Redesigning a minibinder for FMN reductase

The target is FMN reductase, with this sequence: MTTRTLAVVSAGLSVPSSTRLLADRLTTATVEALRERGITSTVEVVELREHARDLADNLVTGFPNTSLRAAIETVTGADGLIAVTPIFSASYSGLFKTFFDVLDQDALTSKPSLLAATAGTARHSLALEFAMRPLFAYLRAAVAPTAVFAASEDWAGGDGVSRALNERIRRAAGELADLVAGLPTAPPADALQGPFGGTPSFEELLRGN

The starting design is a 65-residue helical minibinder: DFRERLLDIMREYDDPEEAQEAMEAALEEYKRAAADDGGDDADFEELEDMMAIAFLYWLAEKESQ

Computed backbone of the complex, before any changes:
Amino acid sequence: MTTRTLAVVSAGLSVPSSTRLLADRLTTATVEALRERGITSTVEVVELREHARDLADNLVTGFPNTSLRAAIETVTGADGLIAVTPIFSASYSGLFKTFFDVLDQDALTSKPSLLAATAGTARHSLALEFAMRPLFAYLRAAVAPTAVFAASEDWAGGDGVSRALNERIRRAAGELADLVAGLPTAPPADALQGPFGGTPSFEELLRGN
Amino acid sequence: DFRERLLDIMREYDDPEEAQEAMEAALEEYKRAAADDGGDDADFEELEDMMAIAFLYWLAEKESQ
């Protein structure tokens, strides 16, 4: 059984927040998508709001404190990333931007990533395409083709999820799961036990396992 | 000045989304003034950094309450 770590970054500004709710829905869908592919998941959530002072201090001093370094290592060390931010004035939050700005430029290179955003209205949906994707392209992340936008009208009373939003969540989660499943792993011990008790099958040898 | 405007916003608003929207509106006002005065991207970046620092410390204070 292969185990993969997911980091979930939520830039919600309040408790509760629709940003965290969307992050939780995406996480649940991604964990299930990975399980369908035979992959056990470990999930680490980073609530950026809890690091607001750490991030401000970093902007002033130029380096992260111990707490922020741990959050950075959680994100950079994960096999997959789910990044969710509220949208204000047609762009992602300053809390979100500041966190990704403190990463080394190559820290997310090739990292499987799923991007999502929440907003008060649907007219901010272009922020995913004109703000978030360019940021993650600059960071060289391997971004899933489907990004998820949820406006206030996409939520039913309470915690409900519209059919269209739920379908997009599942699509994006499947895409992230495919990217994470494609990461290299060490060969299992049984792969070295072919017909002579230790030789991989010819098919595995031909693939370069 | 922009710093004093940010301090005023931090005193006036209690909701993080409203505070961020007010700070972003003020930022655009001051960026226009800097552009009229011959400012460049470095001047805009300084204003942006000042706003980011102010908002993050304000949010951190709200979280501690």

The site has a helical part and a loop part. The binder's third helix lies against the target's helices, with L56 nestled among target A52, L55, A56, L95 and T98, and I53 resting on target L59 and V60. Charged target residues, including R49, R53 and D57, border this mostly nonpolar patch. The binder's second helix faces the target's loops at L13 and F88.

All structures and binding outcomes here are computer predictions, not measurements. Each mutant is made from the best design so far, the baseline, and compared with it. Residues belong to the binder unless marked as the target's.

E24Q+A52N is computed to be favorable. In the second helix, E24 only grazes target F88 and S89, whereas the neutral glutamine settles against S89. In the third, the small A52 hardly reaches target L59, while the longer asparagine meets target T98. Either new contact could account for the gain, and both changes enter the baseline.

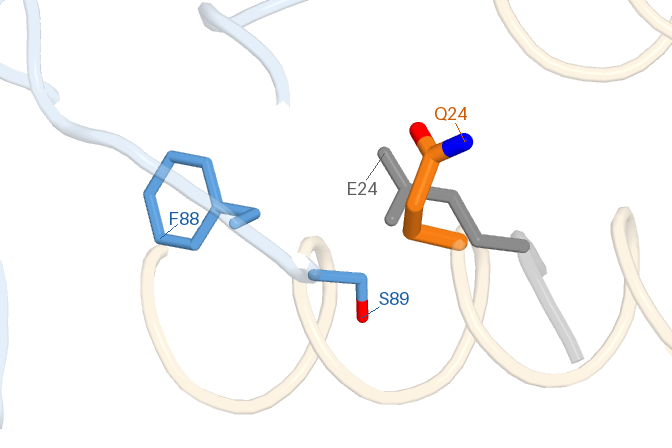
E24Q beside target F88 and S89, with the old side chain in gray, the new one in orange and target residues in blue. Throughout, dashed lines are the polar contacts of just the one model drawn; the text counts only contacts that most of the models share.

With E17R+N52S, the modelled interface deteriorates sharply. Arginine reverses the charge at position 17, keeping contact with target F88 but losing target L13. The shorter serine all but gives up target T98, and Q24 comes away from target S89. Both helices lose packing, so neither change can be singled out, and the baseline stays.

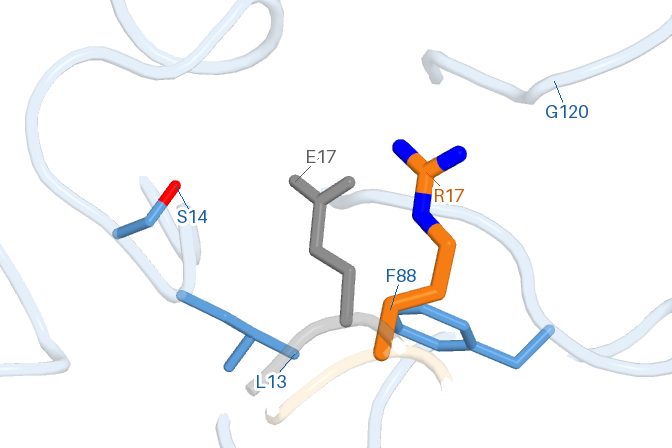
E17R with target L13, S14, F88 and G120.

A25S leaves the prediction about where it was. Alanine sits at the edge of target S89, and the added hydroxyl forms a hydrogen bond to it, while Q24 picks up target F88. The bond may do little more than replace one with water. A25 is retained.

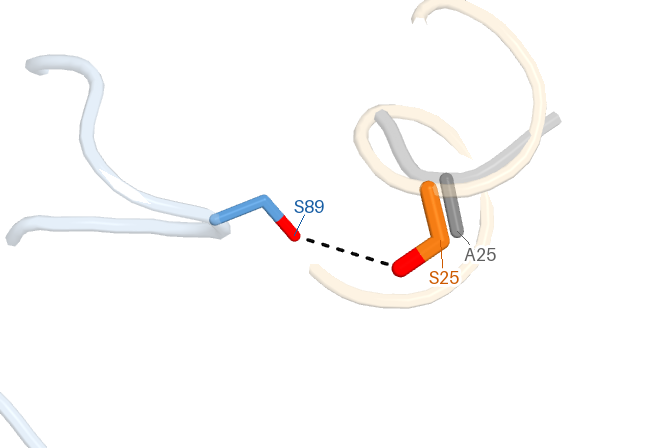
A25S next to target S89.

E48D+A60D is computed to be strongly unfavorable. In the baseline, E48 brushes target K97 and A60 fits against target A52 and R53. The mutant cannot be placed reliably on the target, so there are no new contacts to read. A carboxylate may be costly in the close quarters of position 60, even near an arginine, but that is an inference. Both changes are dropped.

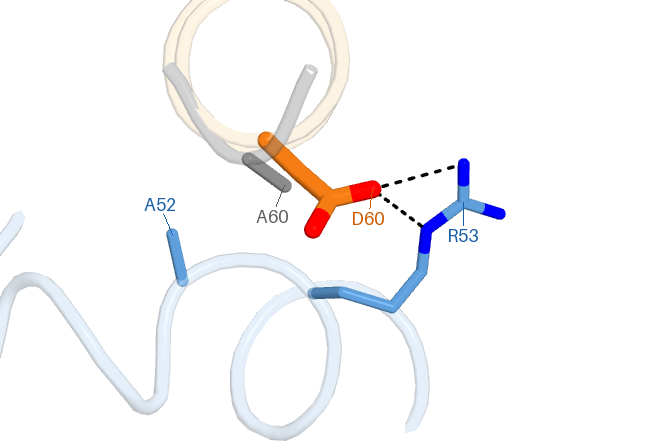
A60D with target A52 and R53.

Q20E improves the modelled interface greatly. Glutamine lies against target L13 and F88. Glutamate keeps F88, reaches target S93, and hydrogen bonds to that serine and to the backbone of target G94. Nearby, Q24 shifts from target S89 to F88 and bonds to the backbone of target Y92. Glutamine and glutamate are nearly the same size, so the gain probably comes from the carboxylate, a strong acceptor for hydroxyl and backbone NH groups. This mutant becomes the baseline.

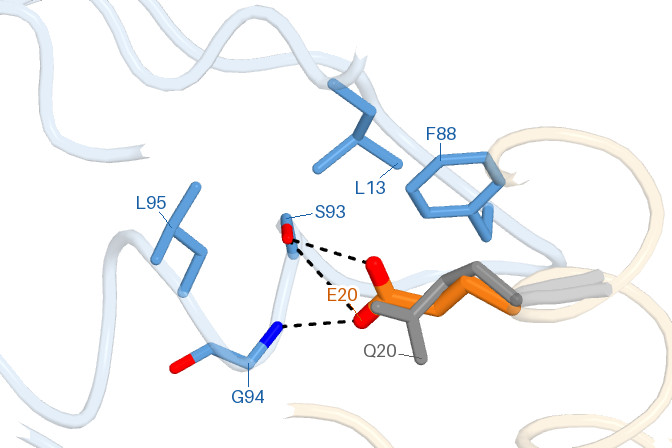
Q20E among target L13, F88, S93, G94 and L95.

For E20D+L59F, the computed result is very unfavorable. Aspartate has the same charge but is one carbon shorter, and it holds on to target F88 without bonding to target S93 or G94. E21 also loses its hydrogen bonds to target S89. Phenylalanine keeps the leucine's contacts with target R49 and A52 and adds target L13. Lost reach at position 20 seems the likelier cause, and neither change is kept.

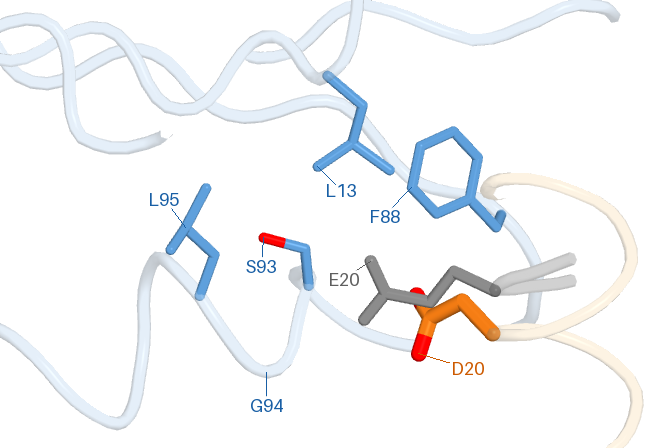
E20D with target L13, F88, S93, G94 and L95.

L56F+A60T is computed to be roughly neutral. The phenyl ring keeps the leucine's partners and extends to target L59 and G94. Threonine leaves target A52 but bonds to the backbone of target R53. Meanwhile, E20 loses its bond to target S93, Q24 its bond to target Y92, and N52 its contact with target T98. Gains and losses may cancel, and the baseline stands.

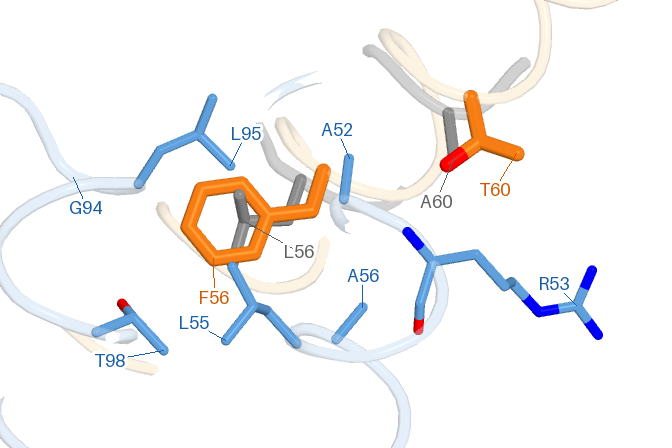
L56F+A60T against target A52, R53, L55, A56, G94, L95 and T98.

D40S+M51Y makes little difference to the modelled interface. Position 40 lies in a binder loop and has no lasting target contact with either residue. M51 has none either, but tyrosine reaches target G94 and bonds to its backbone. That may be offset by E21 losing its bonds to target S89 and E48 leaving target K97. The pair is not carried forward.

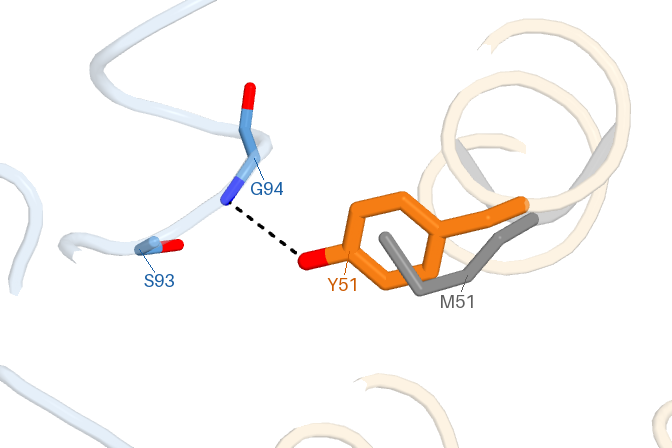
M51Y near target S93 and G94.

The modelled interface deteriorates badly with E48F+F55W. E48 lies along target K97 and F55 against target L13, and the bulkier replacements scarcely touch those partners. Position 48 also gives up a negative charge beside a lysine, and E20 loses its bond to target S93. New hydrogen bonds elsewhere apparently do not compensate, so the baseline is unchanged.

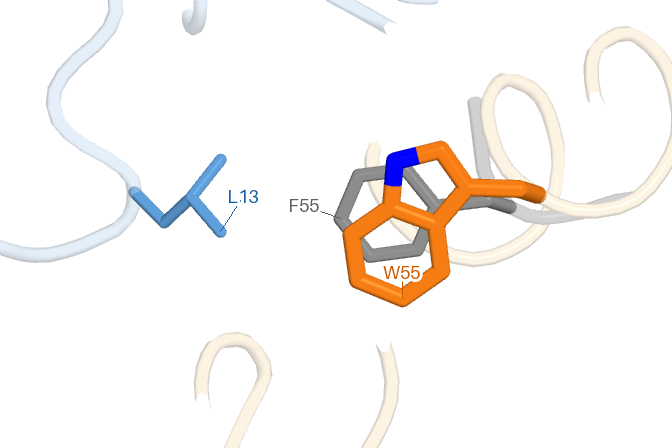
F55W beside target L13.

A60Y+E63D is computed to be unfavorable. Tyrosine stays on target R53 but loses the alanine's contact with target A52, while aspartate preserves the salt bridge to target R49. P16 also slips off target L13. Since the charge pair survives, a poor fit of the large ring is a plausible explanation, though it is not tested alone. Neither change is adopted.

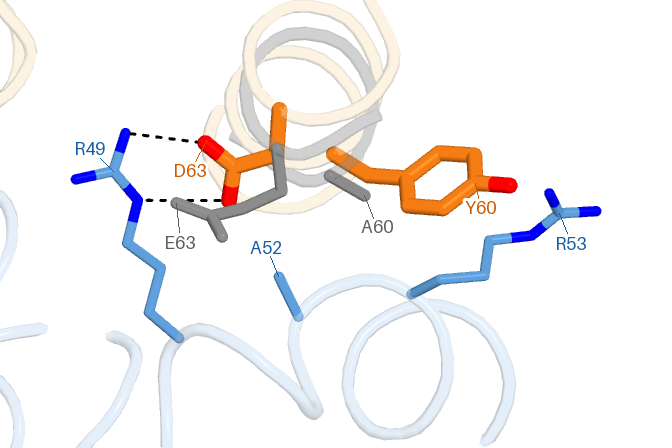
A60Y+E63D with target R49, A52 and R53.

I53L+A60L brings a large deterioration in the modelled interface. The local contacts do not explain it: L53 keeps target L59 and V60 and adds target A56, and L60 touches target A52 and R53 as alanine did. Farther off, E20 loses its bond to target S93 and N52 leaves target T98, which suggests that the new shapes nudge the binder out of position. I53 and A60 stay.

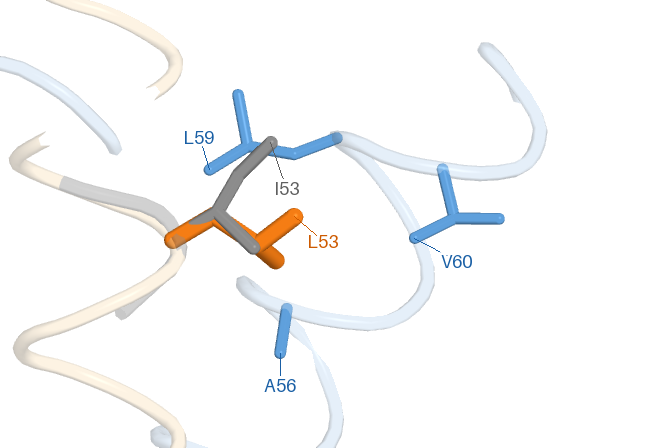
I53L against target A56, L59 and V60.

L56Y+L59G is computed to be highly unfavorable. The baseline's L56 fills the nonpolar patch around target L55 and L95, and L59 covers target R49 and A52. No dependable bound arrangement emerges for the mutant. Tyrosine may bury a hydroxyl without a partner, while glycine removes a side chain and tends to weaken helices. Either could be responsible, and both leucines remain.

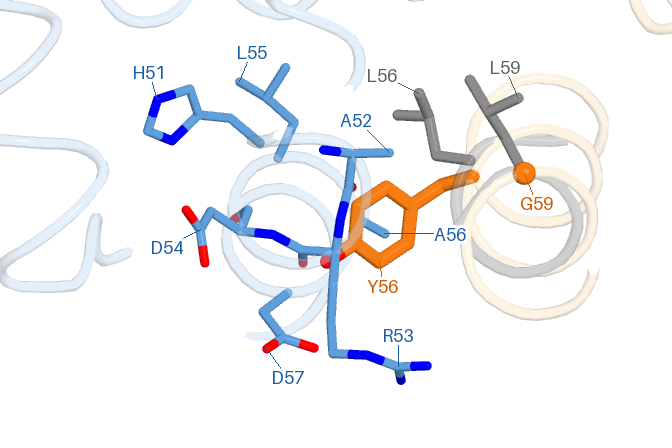
L56Y+L59G laid onto the earlier design's pose, with target residues H51 through D57.

With A25E, the computed outcome is essentially unchanged. Glutamate, like alanine, only skims target S89, so its extra length and charge find no new partner. Together with the serine result, this suggests a tolerant position on the rim of the interface. The baseline keeps alanine.

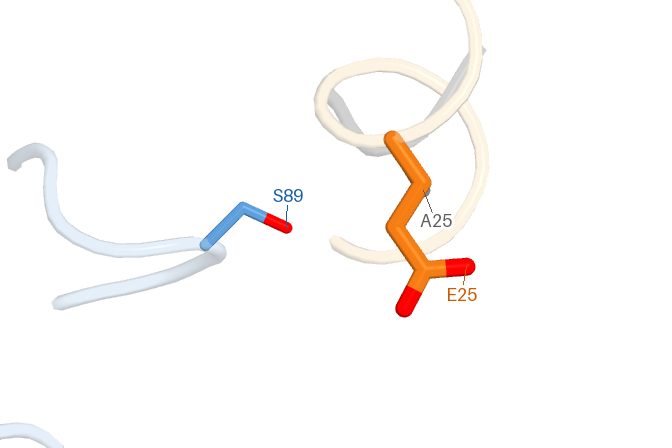
A25E next to target S89.

E17D+E21K makes the modelled interface deteriorate steeply. The shortened residue 17 trades target L13 for F88. Lysine at 21 still lies against target F88 but lacks the glutamate's hydrogen bonds to the side chain and backbone of target S89. Its charged amine cannot accept hydrogen bonds, which may explain part of the loss, even though Q24 now bonds to that serine. Both glutamates are retained.

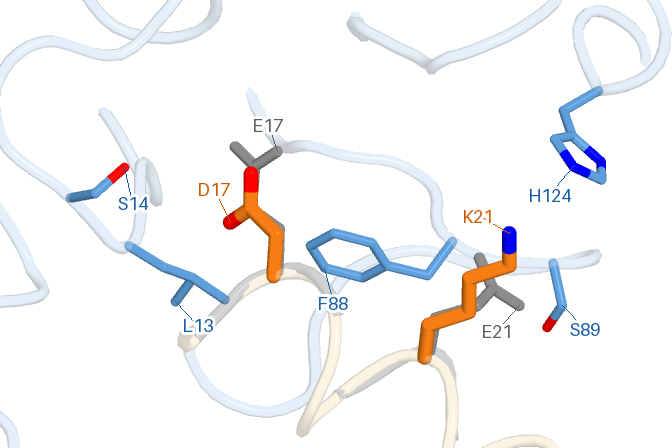
E21K and E17D with target L13, S14, F88, S89 and H124.

E20W+N52R is computed to be strongly unfavorable. Tryptophan covers target F88, S93 and G94 without the glutamate's hydrogen bonds, and E21 and Q24 lose their bonds to the loop too. Arginine bonds to target T98 and forms a salt bridge with target D101, but brings its positive charge close to target K97. The broken polar network and the repulsion could both contribute, and the mutant is set aside.

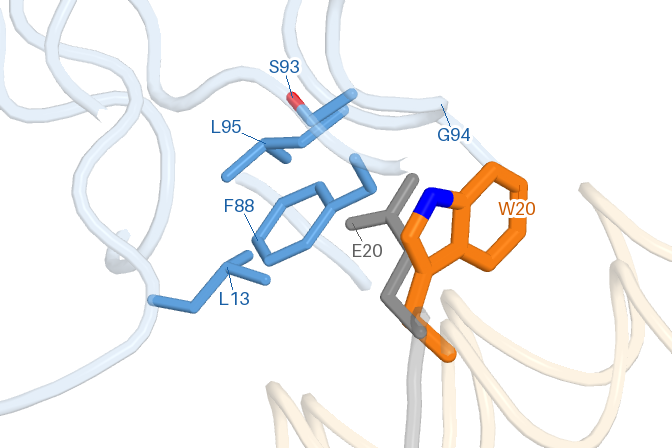
E20W among target L13, F88, S93, G94 and L95.

E63L has no clear computed effect. Leucine still rests against target R49 but cannot form the salt bridge, and L59 loses contact with the same arginine. The charge pair therefore seems to add little, as is common where water competes for charged groups. E63 stays in the baseline.

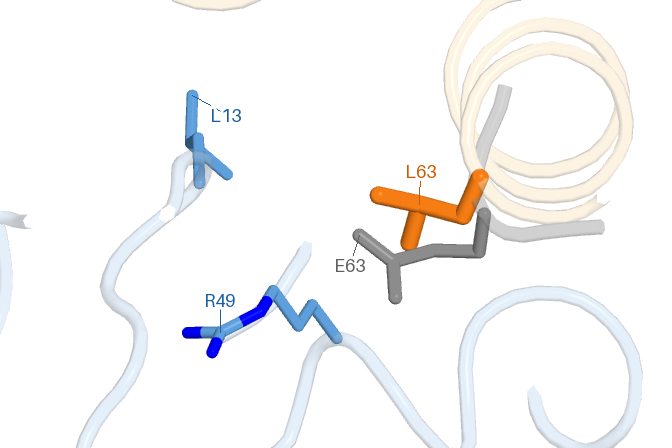
E63L with target L13 and R49.

The modelled interface deteriorates greatly with N52G. Asparagine touches target T98, whereas glycine makes no stable contact. E48 also loses target K97, and L59 loses target R49. This single change shows that position 52 matters to the prediction, although the cause could be the missing contact, a more flexible third helix, or both. N52 is kept.

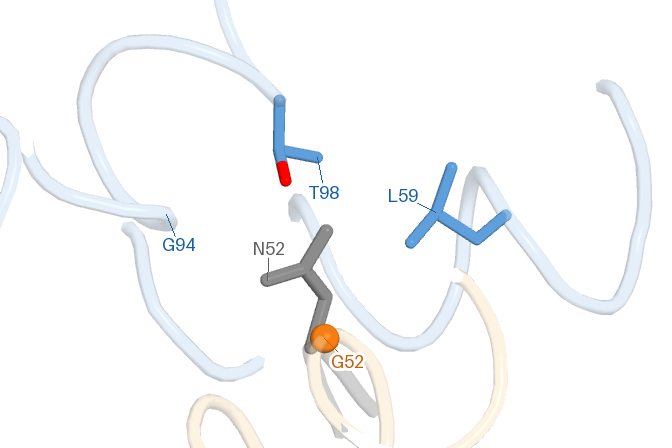
N52G near target L59, G94 and T98.

L59V is computed to be unfavorable. Leucine spans target R49 and A52, but the shorter valine reaches only A52. Along the same helix, E48 and N52 come away from target K97 and T98. Reduced reach is a likely reason, perhaps compounded by branching next to the backbone, which suits a helix less well. The baseline keeps leucine.

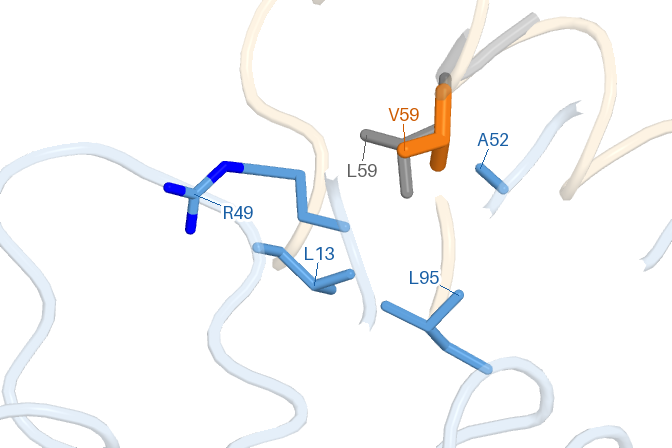
L59V with target L13, R49, A52 and L95.

The best design overall carries Q20E+E24Q+A52N. Its interface is predicted with confidence and is computed to be far more favorable than that of the starting design.

Its sequence is: DFRERLLDIMREYDDPEEAEEAMQAALEEYKRAAADDGGDDADFEELEDMMNIAFLYWLAEKESQ

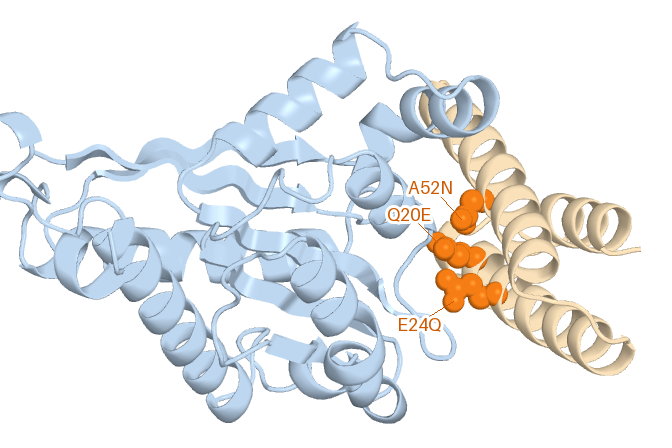
The final complex, with the target in pale blue, the binder in pale orange and the side chains that differ from the start as orange spheres.

At the target's loop, the predictions favor polar side chains long enough to reach its hydroxyl and backbone groups. The clearest case is glutamate at binder position 20, bonding to target S93 and G94. E21 and Q24 extend that network to target S89 and Y92, and all three lie against target F88. Mutants with aspartate or tryptophan at 20, lysine at 21, or a replacement for E17 fare much worse, though each carries a second change.

On the target's helices, the predictions favor nonpolar side chains at binder positions 53, 56 and 59, with asparagine at 52 against target T98 and a small residue at 60, while F55 covers target L13 nearby. Phenylalanine at 56 with threonine at 60 is tolerated, and positions 25 and 63 allow some freedom. The results argue against glycine at 52 and valine at 59 and, less directly, against bulky or acidic residues at 60 and added bulk at 48 and 55. An extra contact brings no predicted benefit in the mutants that give up hydrogen bonds at the loop, so those bonds are the first thing to preserve.